# Minibinder substitutions against a Brevundimonas AprI/Inh protein

The target is an AprI/Inh family metalloprotease inhibitor from Brevundimonas.

Target sequence: MSNVPSSAAQDPGPLGPDTVNGFWALQASDRPDQTGCRIALQKIGQDGVYGVYLEGCEGTILARATGWRVMDDAVALLDAGGEPILRFRRAGPDLLEANTGGVTYRLEPAAMM

Starting minibinder: NNHLPLPVYDEMFRELERTLEILEELAKKNPEDEKIMAAVYETANATDKIMFEIIREMEEVEAELAAQ

In silico complex, binder last:
């Protein structure tokens, strides 16, 4: 899968559909209501706005996401009106992080064992 | 809730990816046709759903092996 880590510690490049697309799992410390949510960041889109597919995300901070785009150095998840819900910054080769409301939200590859 | 064997899910994923490639090319040739783009998004969603089923099935197999 496109976001499965390789054994090489290479810089994956600038944020974009070719470097971020893939299957991610939401993690949040001490927030069991935020676990079990998986999101596909799609490379299909129009005008720099790309699609998402959500599974198990009802009741989570990601529940309203309908798309994503790059905003500066962040993956911005967008609601139906095109407004950013949450901005994930790269924190490692296979790790995206967002901090809001005193909570750190992480996207990690969904295929991790 | 009848799980399909992993090779069947893998074949479905590959077929959906091929279909998506065809629809993306058609959308490029017909940028004003909203129905083609809607089909692209629907196919992309179906493809992603199948991948999440594959991931879930692999996790179930690993959990069963770890319990032995």

Every structure and change in binding described here is a computational prediction, not a measurement.

## Design 1

Is A44E/M51V an upgrade on the starting binder?

No, it is predicted to be more of a sidegrade. In the binder's second helix, Ala44 only grazes target Gln42 and Ile44, whereas the longer glutamate rests against both. Val51 keeps methionine's contact with target Phe23. The added contact brings no net benefit, so the start remains the current lead.

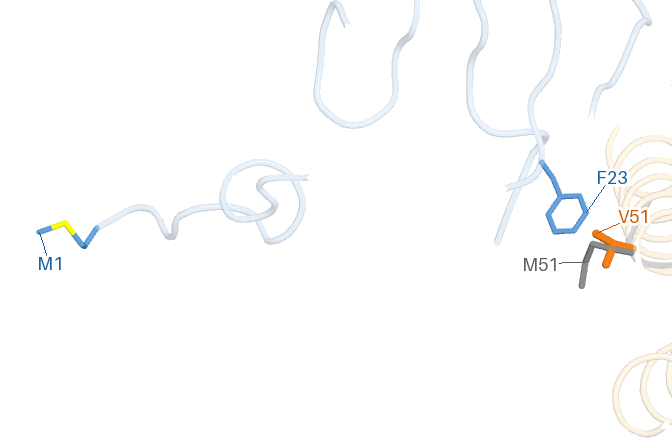
M51V beside target Phe23, with the old side chain in gray, the new one in orange and target residues in blue. Each close-up shows one of several predicted models, with close polar atoms joined by dashes; some don't hold up in repeat predictions, and the text doesn't count them.

## Design 2

What is the binding outcome of M37R/F52I?

Predicted binding is severely impaired. In the current lead, Met37 touches target Gln46, and Phe52 nestles among target Phe23, Arg38, Ile39, Ala40, Tyr53 and Glu55. The variant cannot be placed reliably on the target. Isoleucine probably cannot fill the ring's space, though the new arginine may also contribute.

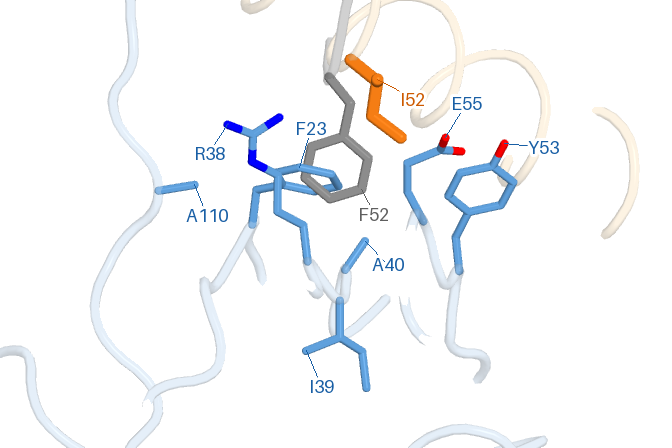
F52I among target Phe23, Arg38, Ile39, Ala40, Tyr53 and Glu55.

## Design 3

Is the D48W/M51V variant a stronger binder?

No, it is predicted to be far weaker. Binder Asp48 lies against target Phe23, Ala40 and Tyr53 and hydrogen-bonds to Gln42. Tryptophan reaches target Gly22 as well but loses that bond, while Val51 comes away from target Phe23. Since M51V was tolerated in design 1, the bulky tryptophan is the likelier cause.

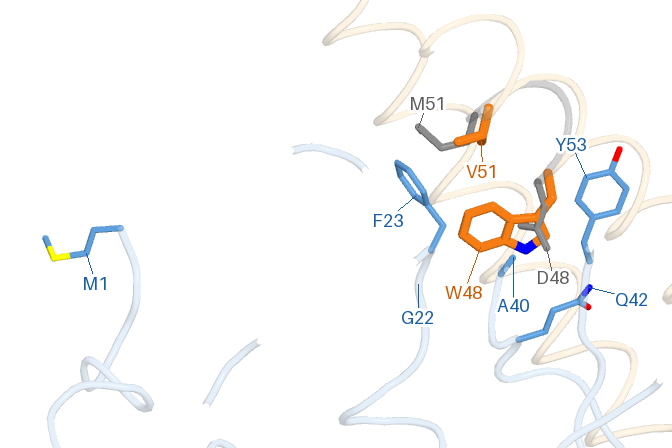
D48W/M51V near target Gly22, Phe23, Ala40, Gln42 and Tyr53.

## Design 4

What does A44G/N45L do to affinity for the target?

It sharply lowers predicted affinity, leaving no dependable bound structure. Binder Asn45 hydrogen-bonds to target Gln42 and leans on Tyr53, and leucine's side chain cannot make that bond. Glycine removes Ala44's light contact with target Gln42 and Ile44 and tends to loosen helices, so either substitution could be responsible.

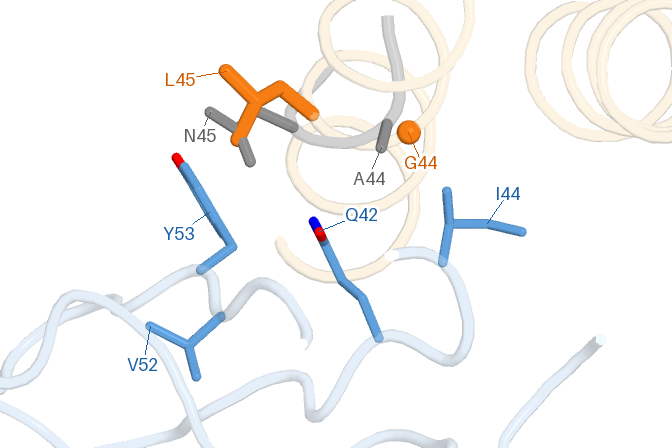
A44G/N45L beside target Gln42, Ile44 and Tyr53.

## Design 5

How does I55E/R56H look for binding?

Poor, as modelled binding deteriorates greatly. Replacing binder Ile55 with glutamate trades a nonpolar contact with target Ala110 for a salt bridge to Arg38. Binder Arg56 sits near that same positive residue but pairs with target Glu55, while histidine makes no lasting contact. The new salt bridge apparently cannot repay these losses.

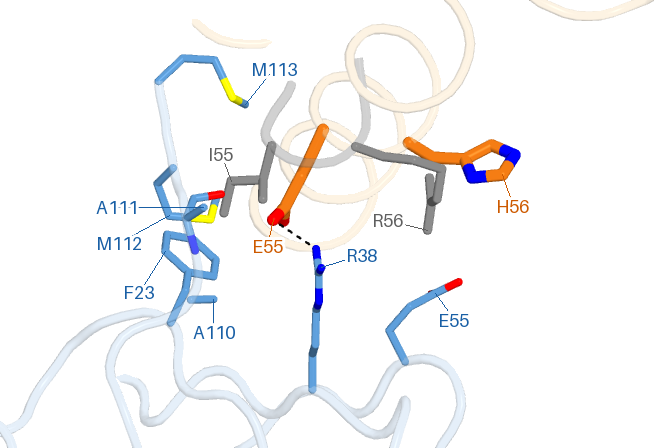
I55E/R56H near target Arg38, Glu55 and Ala110.

## Design 6

Is K49S/E59W an upgrade?

No, it is a large predicted downgrade. Binder Lys49 lies along target Tyr53, and binder Glu59 forms a salt bridge with target Arg38. Serine may be too short for the first contact, and tryptophan lacks the charge for the second. With the variant's placement uncertain, neither explanation can be confirmed.

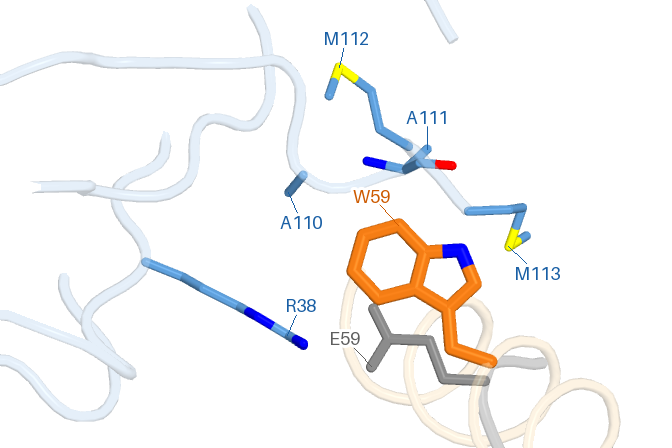
E59W overlaid on the current lead's pose, near target Arg38, Ala110 and Met113.

## Design 7

How does binding turn out with E32G/E59L?

Predicted binding improves, and this becomes the current lead. Leu59 gives up the salt bridge to target Arg38 and brushes Ala110, Ala111 and Met113, a nonpolar patch that plausibly suits leucine. Binder Ile55 gains target Phe23, while binder Met58 loses target Met113. Loop position 32 has no stable target contact before or after, and neither substitution can be credited alone.

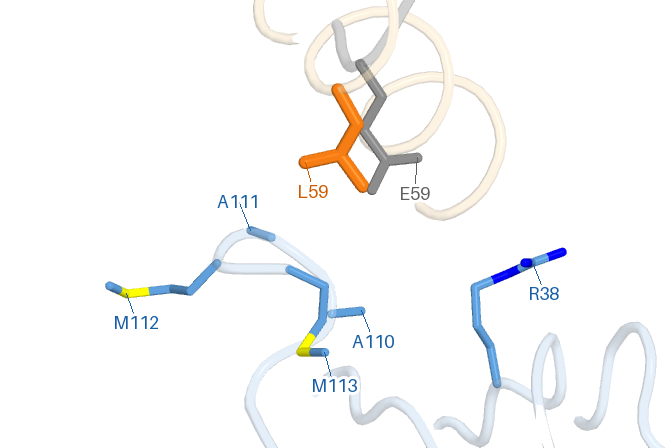
E59L beside target Arg38, Ala110, Ala111 and Met113.

## Design 8

Does A44S/F52Y make a stronger binder?

No, it is expected to be much weaker, and no trustworthy complex emerges. Each substitution adds just a hydroxyl group. Binder Phe52 is closely surrounded by target residues, including Phe23, Ile39 and Ala40, so there may be no room for one. Ser44, replacing an alanine near target Gln42 and Ile44, could also matter.

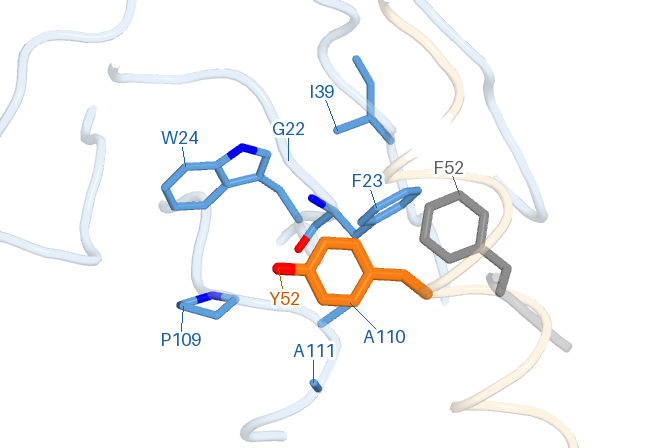
F52Y overlaid on the current lead's pose, near target Phe23, Trp24 and Ile39.

## Design 9

What happens to affinity with A44Y/F52K?

Computed affinity falls steeply, and the binder finds no convincing position. Lysine would put a charge where the Phe52 ring meets target Phe23, Ile39 and Tyr53, probably at a high cost in lost hydration. Tyrosine at binder position 44 may also crowd target Gln42 and Ile44.

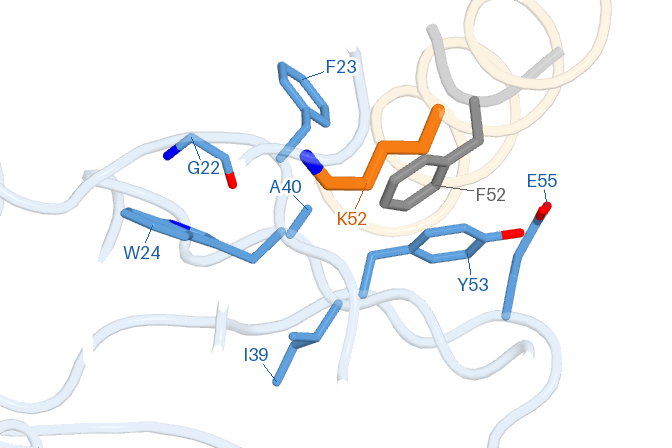
F52K overlaid on the current lead's pose, among target Phe23, Ile39, Ala40 and Tyr53.

## Design 10

How do the prospects for binding look with V40K/N45D?

Poor, with far worse predicted binding and no reliable bound arrangement. Binder Val40 makes a hydrophobic contact with target Ile44, an unlikely partner for charged lysine. Aspartate keeps the shape of binder Asn45 but lacks its hydrogen-bond donor, which may matter at target Gln42. The two effects cannot be separated.

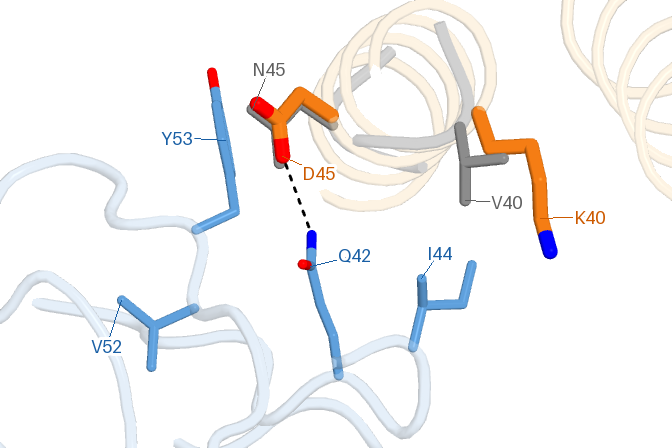
V40K/N45D near target Gln42, Ile44 and Tyr53.

## Design 11

Does Y41L/L59M count as an upgrade?

No, it is a predicted downgrade. Binder Tyr41 covers Ile44 and Gly45 in a target loop, whereas leucine only skims Ile44. Met59 leaves the target patch around Ala111 and lightly touches Arg38, and binder Ile55 loses target Ala111. Thinner packing at both sites is a reasonable explanation.

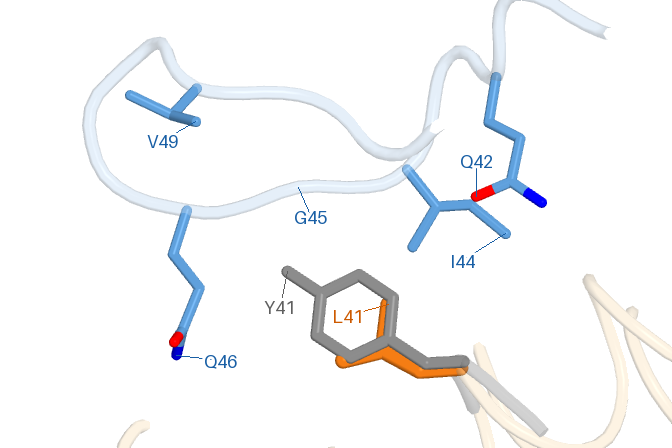
Y41L beside target Gln42, Ile44, Gly45 and Gln46.

## Design 12

What is the outcome for binding of N45E/D48E?

Modelled binding improves, making this the current lead. Binder Glu45 keeps target Tyr53 but drops the hydrogen bond to Gln42, so that bond is evidently dispensable here. Glu48 retains aspartate's contacts and hydrogen bond and adds packing against target Gln42.

The binder's first helix may contribute too: Phe13 meets target Phe23, and Glu24 forms a salt bridge with target Lys43, although Leu20 and Glu24 both leave target Ile44.

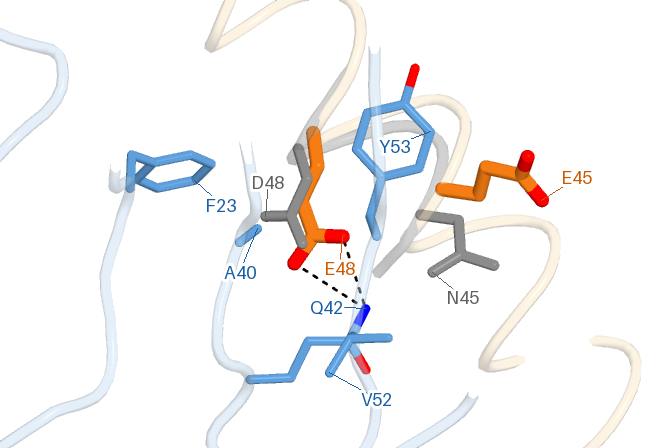
N45E/D48E near target Phe23, Ala40, Gln42 and Tyr53.

## Design 13

Is the E45N/E48A variant a stronger binder?

Yes, it is predicted to be stronger and takes over as the current lead. Restored Asn45 regains its hydrogen bond to target Gln42. Ala48 gives up target Ala40 and Gln42 but still touches Phe23 and Tyr53, and binder Leu23 picks up target Ile44.

This sequence differs from design 7 only by D48A, which isolates alanine's advantage over aspartate. A methyl group probably suits the two aromatic rings better than a partly buried charge does.

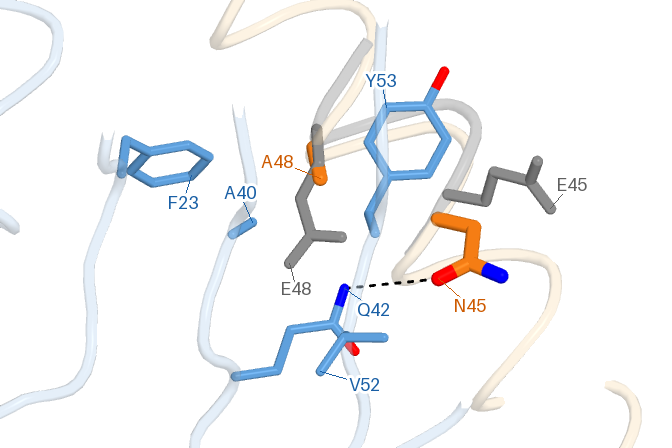
E45N/E48A near target Phe23, Ala40, Gln42 and Tyr53.

## Design 14

What does A48F/K49Y do to affinity?

It lowers predicted affinity drastically, and the variant's position on the target is unresolved. Binder Ala48 and Lys49 both touch target Tyr53, with Ala48 also against Phe23. Two new rings probably overcrowd this surface, consistent with the tryptophan in design 3.

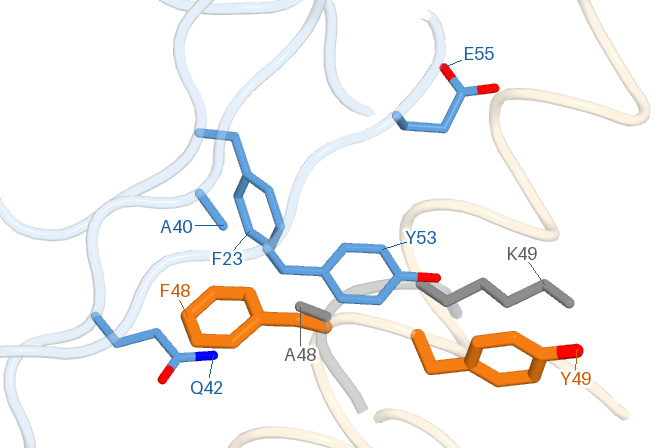
A48F/K49Y beside target Phe23, Gln42, Tyr53 and Glu55.

## Design 15

How does A48W/M51I look for binding?

Poor, with a large drop in computed binding. Trp48 touches more of the target than alanine does, adding Gly22, Ala40 and Gln42. However, binder positions 13 and 51 lose target Phe23, and binder Phe52 loses target Ile39 and Ala40. The large ring seems to prop the surfaces apart, though Ile51 may share the blame.

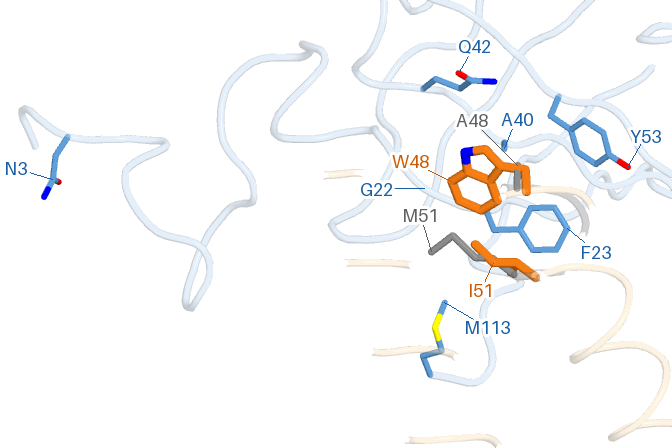
A48W/M51I near target Gly22, Phe23, Ala40, Gln42 and Tyr53.

## Design 16

Is F52W/L59W an upgrade?

No, it is predicted to be a major downgrade. Trp52 keeps most of phenylalanine's contacts but exchanges target Ala40 for Ala110. Binder position 59 also moves onto Ala110, leaving target Met113, while binder Ile55 loses its own contact with Ala110. The larger rings may be displacing a closer fit.

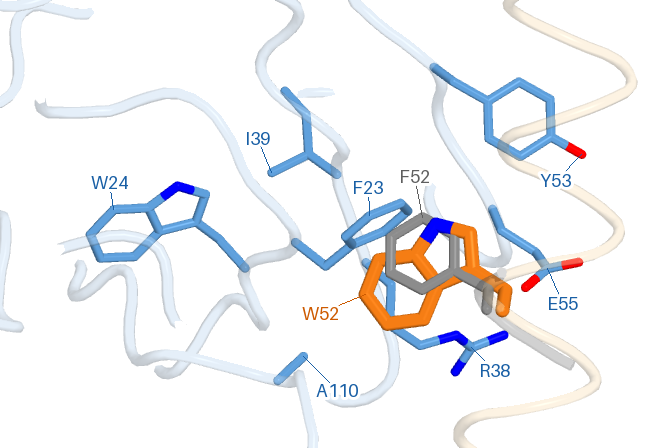
F52W among target Phe23, Arg38, Ile39, Tyr53, Glu55 and Ala110.

## Which design comes out on top?

Design 13 does, with far better predicted binding than the start and a confidently modelled interface. Its net substitutions are E32G/D48A/E59L.

Final sequence: NNHLPLPVYDEMFRELERTLEILEELAKKNPGDEKIMAAVYETANATAKIMFEIIREMLEVEAELAAQ

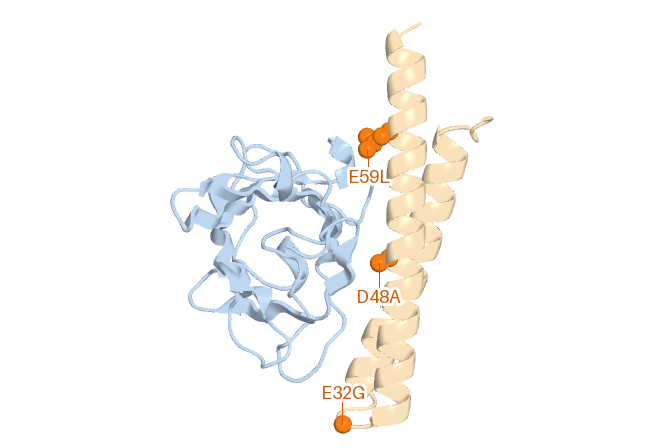
The final complex, with the target in pale blue, the binder in pale orange and side chains that differ from the start as orange spheres.

## What does this target want from a binder?

The predictions favor an interface carried by the binder's second helix and centered on Phe52, which contacts target Phe23, Arg38, Ile39, Ala40, Tyr53 and Glu55. Beside it, they favor a small alanine at 48 and an asparagine at 45 that hydrogen-bonds to target Gln42, although glutamates at both positions are also accepted.

On one flank, the best model lays aromatic Tyr41 over target Ile44 and Gly45, pairs acidic Glu24 with target Lys43, and hydrogen-bonds the Gly32 backbone to target Gln46. On the other, aliphatic Ile55 and Leu59 cover target Ala110, Ala111 and Met113, while Arg56 pairs with target Glu55.

The predictions argue against aromatic bulk at binder position 48 and against replacing Phe52 with isoleucine, tyrosine, lysine or tryptophan. Each was tried alongside another substitution, so these warnings rest on a repeated pattern. An extra contact or salt bridge seems a poor bargain when it costs the packing around it.